# Minibinder substitutions against an S4 domain-containing protein

The target is an RNA-binding S4 domain-containing protein from an unclassified Anderseniella.

Target sequence (possibly one domain of the protein): MADEAGRDVQRVDRWLWFARFVKTRALAQRLVAKGKVRVNRTRVTKPSQLVSPGDVVSLMNRDHIKVVEVVATGTRRGPAPEARLLYCEINPASDSAPCTATHHVRTSTLDDPPRKCKFTGNPPDTGNS

Starting binder sequence: SPIYYMMMRDRMYDWIAENREKAKGNAAALALLDKYERAVKSGKYDPQALFDEMVAAVKKAMQ

Structure prediction before any mutation:
Amino acid sequence: MADEAGRDVQRVDRWLWFARFVKTRALAQRLVAKGKVRVNRTRVTKPSQLVSPGDVVSLMNRDHIKVVEVVATGTRRGPAPEARLLYCEINPASDSAPCTATHHVRTSTLDDPPRKCKFTGNPPDTGNS
Amino acid sequence: SPIYYMMMRDRMYDWIAENREKAKGNAAALALLDKYERAVKSGKYDPQALFDEMVAAVKKAMQ
Repeated sequence: MADEAGRDVQRVDRWLWFARFVKTRALAQRLVAKGKVRVNRTRVTKPSQLVSPGDVVSLMNRDHIKVVEVVATGTRRGPAPEARLLYCEINPASDSAPCTATHHVRTSTLDDPPRKCKFTGNPPDTGNS
Repeated sequence: SPIYYMMMRDRMYDWIAENREKAKGNAAALALLDKYERAVKSGKYDPQALFDEMVAAVKKAMQ
């Protein structure tokens, strides 16, 4: 069992806070407890429920709904550009919206940006297409 | 995408149910909530656009 603690799974309440979907951890915990969060369509009520890359999360906060795919777990609540690296927004009109933020600097090693976090067209062994 | 659509639909139904309780006694808001519930059930819409329209209309009726 490969044990990259903190990279493979993360509490949903912390992940929401790190990704800047909520302003405080207390609000994240309350929204989860109130059933405002679903993971892969399953309503979750434990703030400690774990998420991992590839999960799809919906959050309803007041009059706003967000549906996003988890791309990575976080290590801190950083500035907005860092937070946007944790997820891709899913939208039937634009499956590529989150990945447009990935045209970042041309790095050489890990070039790459999650190209397009296509939740429907991403076969398990896709590699870098 | 199927999962995006289904998750938005789930949340729109949740929003409608919550606001139906807040709209008790307000016939105009309740009628709008009924209209939007039918629209969500129809399955022919852009989910984000429908949700935004519903929120604006219902909130206005409840002012």

All structures and binding effects described here are predicted by computation, not measured in a laboratory.

## Charged and aromatic contacts of helix 1

Q: What's the verdict on binder substitutions D10E and E18Q?

A: Unfavourable, with much weaker predicted binding than the starting design, which is the baseline. E10 keeps the salt bridges to target R38 and R41, while Q18 trades a salt bridge with target K36 for a hydrogen bond. Losing that charge pair may matter, though the longer side chain at 10 could too.

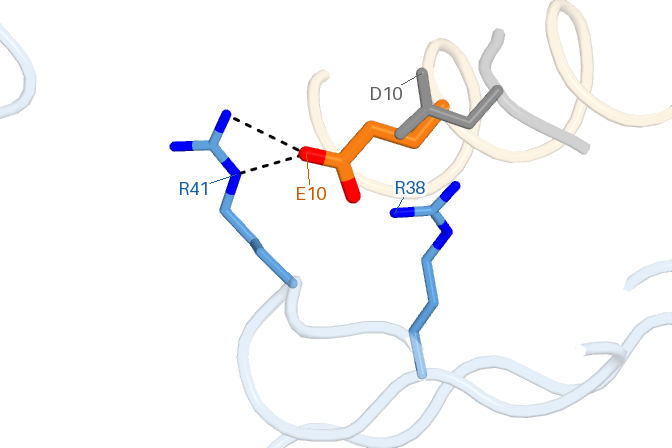
Binder D10E beside target R38 and R41, with the old side chain gray, the new one orange and target residues blue. Each close-up shows one of several predicted models, with close polar atoms joined by dashes; the text goes by what most predictions agree on, which may be fewer bonds.

Q: Y4D with W15Y: keep or toss?

A: Toss; predicted binding worsens sharply, and the variant cannot be placed reliably. In the baseline, Y4 rests against target V67, I90 and P92, while W15 lies on target M60 and hydrogen-bonds to target D63. Aspartate probably suits that first, nonpolar patch poorly, and tyrosine may not replicate the indole's fit.

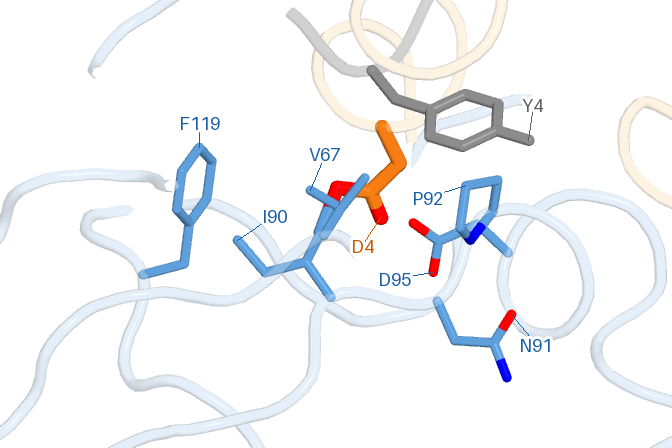
Binder Y4D near target V67, I90 and P92.

Q: How should the P2S and Y4E variant rank against the baseline?

A: Far below it in predicted binding, again without a dependable bound structure. P2 has no steady target contact, so suspicion falls on the acid replacing Y4's ring, although losing proline could also affect the start of the helix.

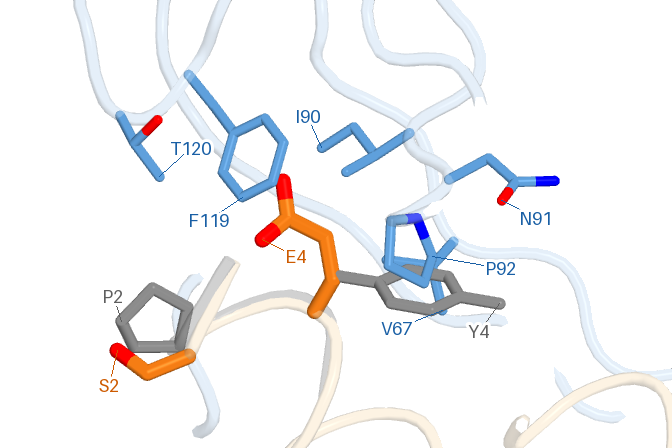
Binder Y4E and P2S, overlaid on the baseline pose, near target V67, I90 and P92.

Q: What's the verdict on D10G and W15F?

A: Strongly unfavourable for predicted binding, and the binding mode is uncertain. Glycine cannot pair with target R38 and R41 and tends to destabilize helices. Phenylalanine lacks the NH that tryptophan can offer target D63. Either could be responsible.

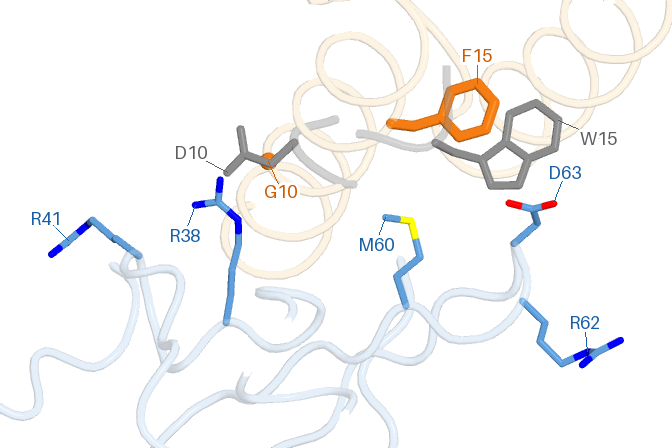
Binder W15F and D10G with target R38, R41, M60 and D63.

Q: D14W with K59A: keep or toss?

A: Toss; binding is expected to be much weaker. D14's salt bridges to target R38 and R43 disappear, as does the one from K59, on helix 3, to target D63. The binder adopts a different pose, with W14 against target K36, R38, S58, L59, M60 and I65. This broad contact apparently cannot make up for the lost charge pairs.

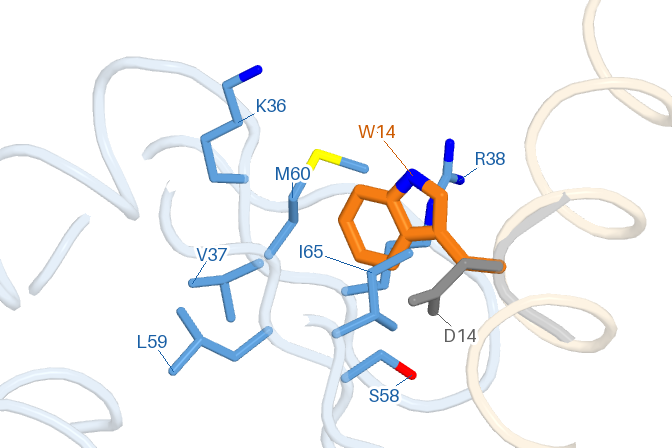
Binder D14W, with the old binder overlaid on the new pose, among target K36, R38, M60 and I65.

Q: Where does the M6Y and D10F variant rank?

A: Far below the baseline in predicted binding. Y6 touches target R41 as methionine does, and F10 lies against target R38 and R41 without salt bridges. Binder S1 gains a backbone hydrogen bond to target P92, and M7 exchanges target R41 and V57 for N40. Aromatic packing seems a poor replacement for charge pairing here.

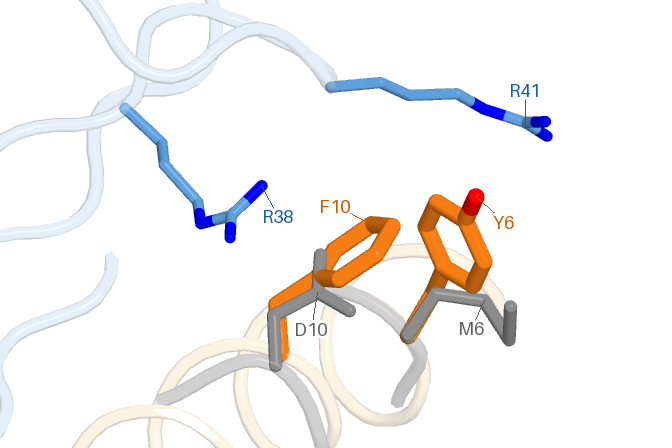
Binder D10F and M6Y beside target R38 and R41.

## The binder's N-terminal end and nearby helix turns

Q: What's the verdict on S1A and M7L?

A: Favourable: predicted binding improves, and this variant becomes the baseline. A1 sits against target P92, which serine only grazes. M7 spans target R38, R41, V56, V57, S58 and V67, whereas L7 meets V67 and I90. The pose shifts, and binder I3 leaves target V56. A better nonpolar fit may outweigh the narrower contact, but neither substitution can take sole credit.

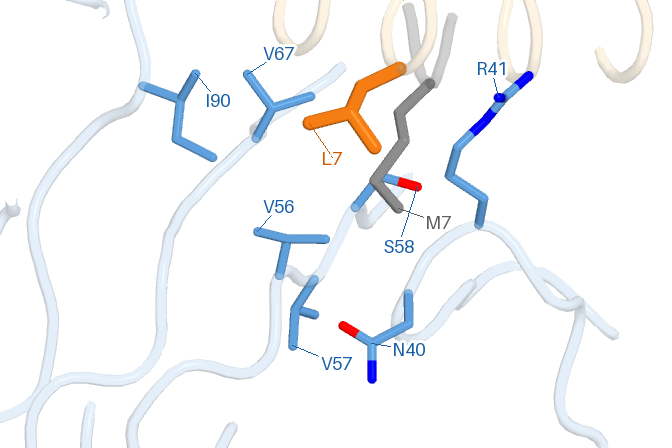
Binder M7L near target R41, V56, V67 and I90.

Q: A1N with D14A: keep or toss?

A: Toss; predicted binding falls steeply, with no trustworthy placement. Asparagine puts a polar group where A1 meets target P92, and alanine cannot form D14's salt bridges to target R38 and R43. The missing acid seems the likelier cause.

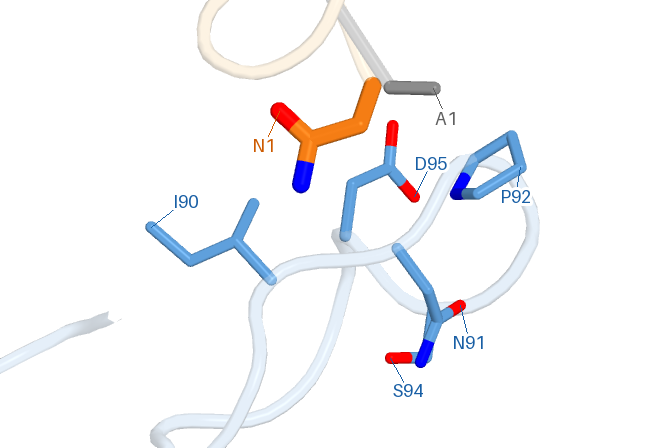
Binder A1N, overlaid on the baseline pose, near target I90, N91 and P92.

Q: How does the D10H and W15I variant compare with the baseline?

A: It ranks far lower in predicted binding, and its pose is unresolved. Histidine lacks the negative charge that pairs D10 with target R41. Isoleucine could offer target M60 a nonpolar surface but cannot hydrogen-bond to target D63. Both losses may contribute.

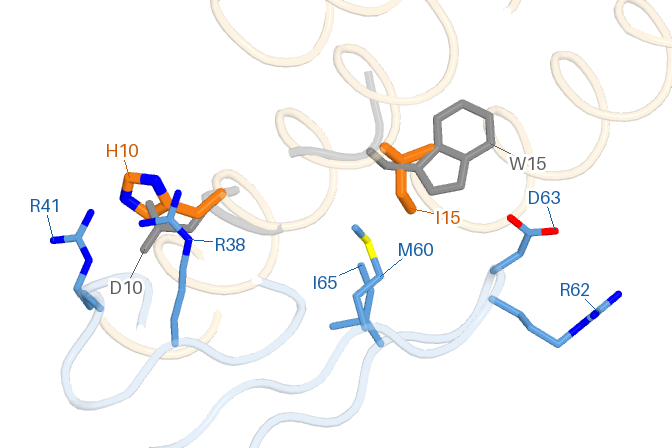
Binder D10H and W15I, overlaid on the baseline pose, with target R38, R41, M60 and D63.

Q: What's the verdict on Y4I and M12I?

A: Unfavourable, with a large predicted loss of binding. I4 retains target V67, I90 and P92 but not N91, and I12 loses a faint contact with target I65. The pose moves, taking binder A1 off P92. Position 4 may need the ring's shape as well as nonpolar character, though M12I could share the blame.

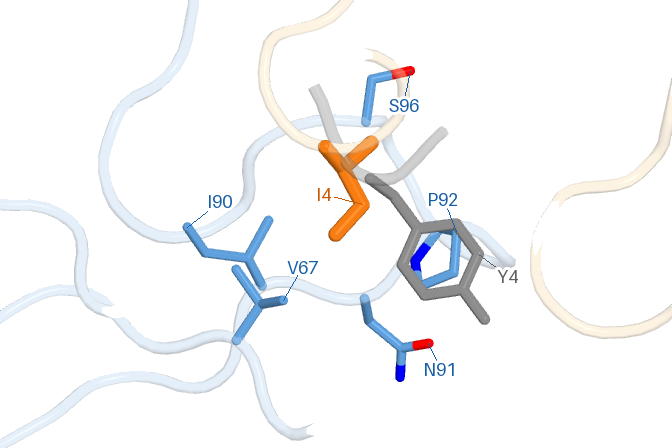
Binder Y4I beside target V67, I90, N91 and P92.

Q: P2G with L7D: keep or toss?

A: Toss; modelled binding is far weaker. G2 drops a marginal contact with target D95, and D7 keeps target V67 but loses I90. In the shifted pose, binder I3, M8 and D10 gain contacts, while A1 leaves target P92 and R11 leaves target M60. A carboxylate against valine is probably costly because it sheds water without finding a partner.

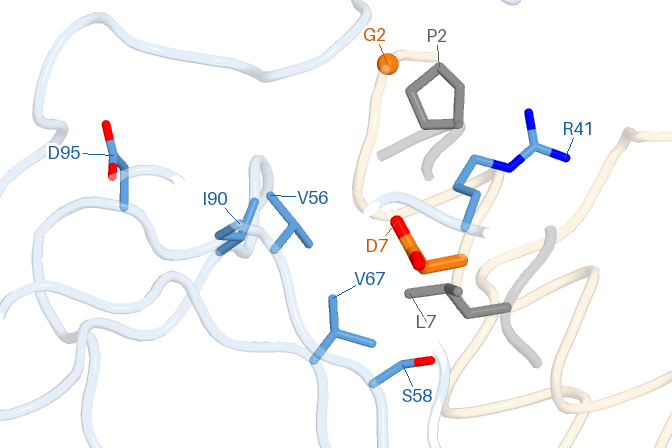
Binder L7D and P2G with target V56, V67, I90 and D95.

Q: How should the M6Q, L7N and E18Q variant be ranked?

A: Far below the baseline for predicted binding. Q6 adds a hydrogen bond to target R41, and binder I3 regains target V56. However, N7 loses target I90, binder Y4 loses target V67, and Q18 reduces the salt bridge with target K36 to a hydrogen bond. Polarity at 7 and lost charge at 18 are both plausible causes.

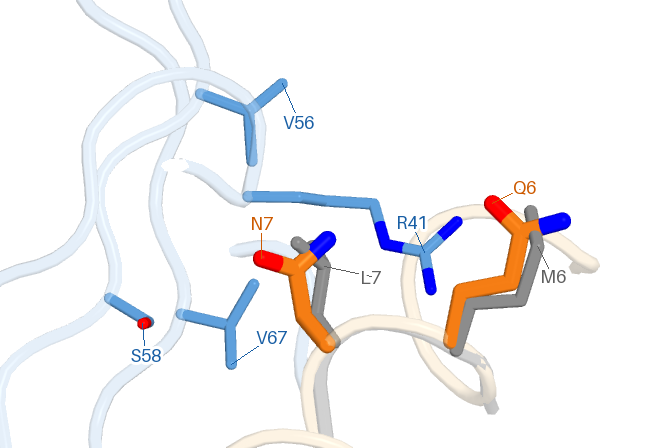
Binder L7N and M6Q, with the old binder overlaid on the new pose, near target R41, V56 and V67.

## Helices 1 and 3 against the target's strands and loops

Q: What's the verdict on M6G and D14H?

A: Strongly unfavourable for predicted binding, with no reliable docking arrangement. Glycine removes the side chain that meets target R41 and may loosen the helix. Histidine, like tryptophan and alanine at 14, offers no negative charge to target R38 and R43.

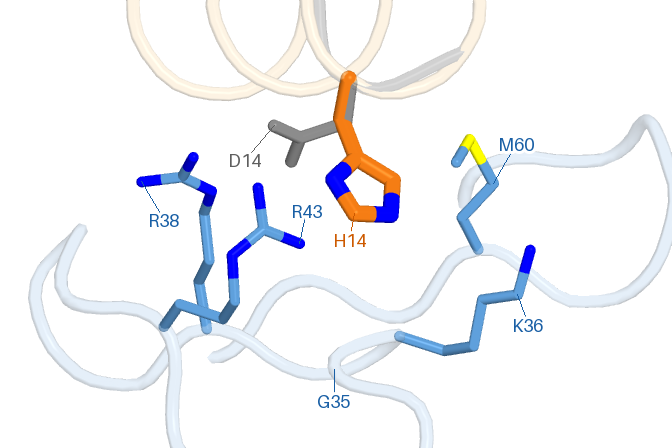
Binder D14H, overlaid on the baseline pose, near target K36, R38 and R43.

Q: I3Y, L7K and K59T: keep or toss?

A: Toss; predicted binding drops heavily and the pose is in doubt. Tyrosine adds bulk where I3 only brushes target I90, lysine brings charge to L7's site beside target V67 and I90, and threonine cannot form K59's salt bridge to target D63. Their effects cannot be separated.

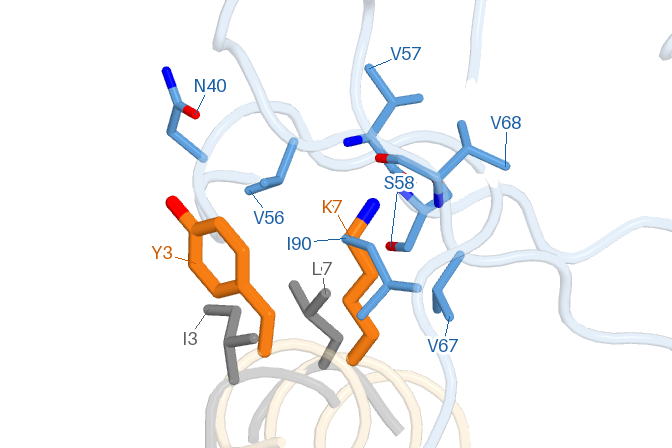
Binder I3Y and L7K, overlaid on the baseline pose, near target V56, V67 and I90.

Q: Where does the R11S and K59Y variant stand against the baseline?

A: Below it, with weaker predicted binding. R11 hydrogen-bonds to the backbone of target G35 and K36 and lies along K36, R38, S58, M60 and I65; serine keeps only M60 and I65. Y59 gives up the salt bridge to target D63 but meets target R62 and hydrogen-bonds to its backbone. As the pose shifts, binder I3 and L7 gain contacts, while Y4 loses target N91 and W15 loses its bond to D63. The gains seem to compensate only partly.

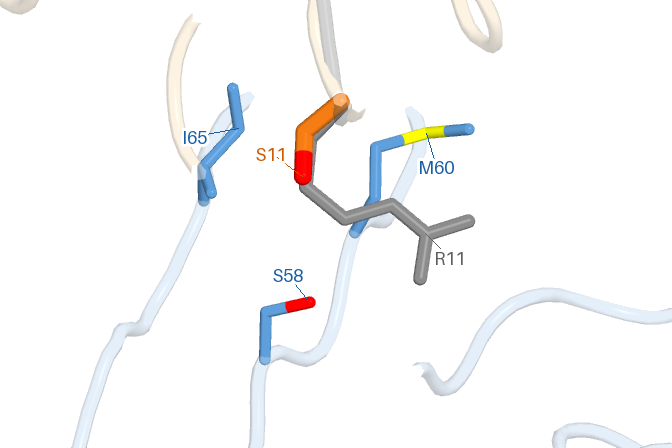
Binder R11S, with the old binder overlaid on the new pose, near target S58, M60 and I65.

Q: What's the verdict on M8F, E18Q and F51H?

A: Unfavourable, with much weaker computed binding. F8 adds target V67 to its contact with I65. H51, on helix 3, stays against target I65 and hydrogen-bonds to the backbone of D63 instead of resting on that residue. The pose shifts, separating binder Y4 from target N91 and R11 from target M60. Q18 again forfeits the salt bridge to target K36, a recurring suspect.

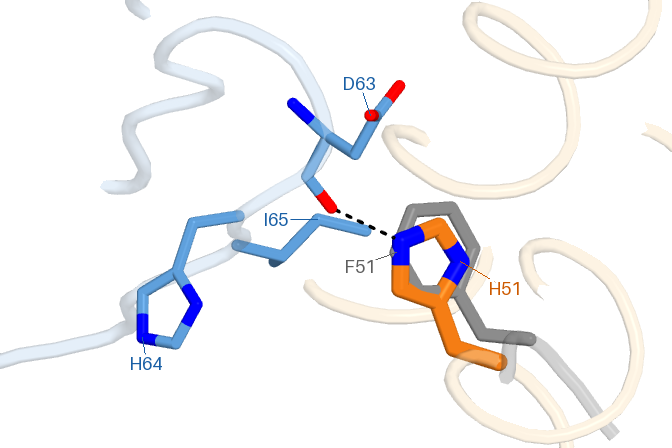
Binder F51H beside target D63, H64 and I65.

## The target-facing side of helix 1

Q: L7A, Y13L and E18D: keep or toss?

A: Keep; predicted binding improves, making this the baseline. A7 holds target V67 and releases I90, while binder I3 regains target V56 and M8 regains V67. A smaller nonpolar residue may let those neighbours settle. D18 preserves the salt bridge to target K36. Position 13 has no steady target contact before or after, so contacts cannot explain any part it plays.

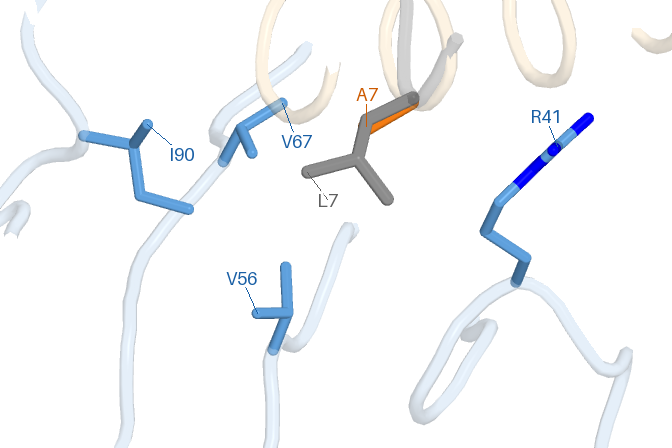
Binder L7A near target R41, V56, V67 and I90.

Q: How should the M6Y and R11V variant rank against the baseline?

A: Far below it in predicted binding. Y6 still touches target R41, but V11 retains only target I65 and loses the hydrogen bonds to the backbone of G35 and K36. The pose shifts, with new contacts for binder I3, D10 and D14. Arginine's reach and bonding seem to outweigh its proximity to the like charges of target R38 and R43, although M6Y may also hurt.

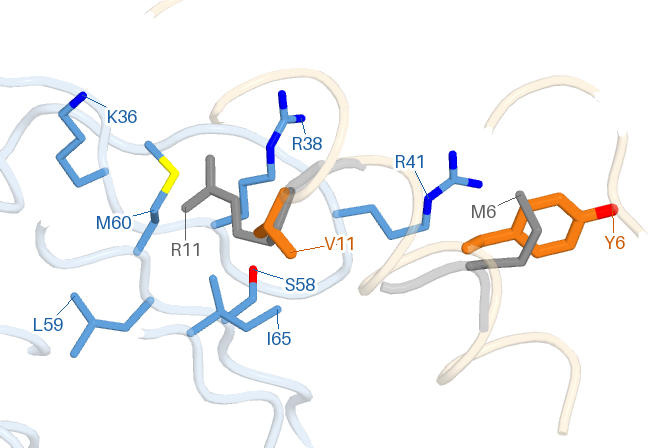
Binder R11V and M6Y with target K36, R38, R41, M60 and I65.

## What the target wants from a binder

The best design carries S1A, M7A (by way of leucine), Y13L and E18D. It is predicted to bind far better than the start, with a confidently modelled interface.

Final sequence: APIYYMAMRDRMLDWIADNREKAKGNAAALALLDKYERAVKSGKYDPQALFDEMVAAVKKAMQ

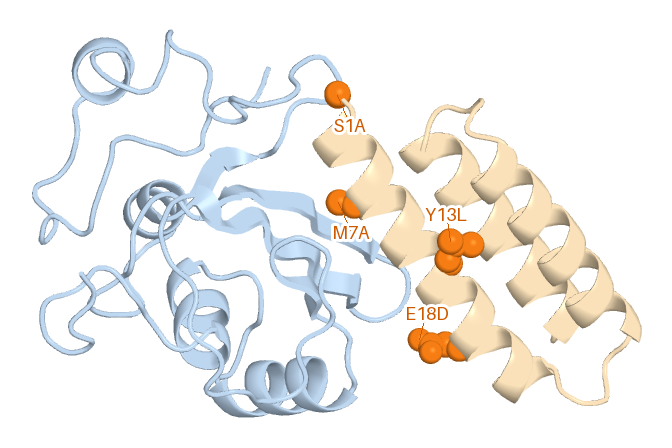
The final complex, with the target pale blue, the binder pale orange and side chains that differ from the start as orange spheres.

Every variant combines substitutions, so preferences at single positions are inferences. The predictions favor acids along binder helix 1 facing the target's basic residues: D10 for R41, D14 for R38 and R43, and aspartate or glutamate at 18 for K36. Between them, binder R11 reaches the backbone of target G35 and K36.

They also favor nonpolar cover for target V56, I65, V67, I90 and P92, supplied by binder I3, aromatic Y4, M8 and a compact alanine or leucine at 7. Binder M6 rests against target R41. Around target M60, D63 and I65, the preferred arrangement keeps binder W15, with F51, V55 and positively charged K59 from helix 3.

The predictions argue against acids at binder position 4, polar or charged residues at 7, neutralizing 10, 14 or 18, and shrinking R11 or W15. Extra contacts alone are a poor guide, since several variants gain them and are still predicted to bind more weakly.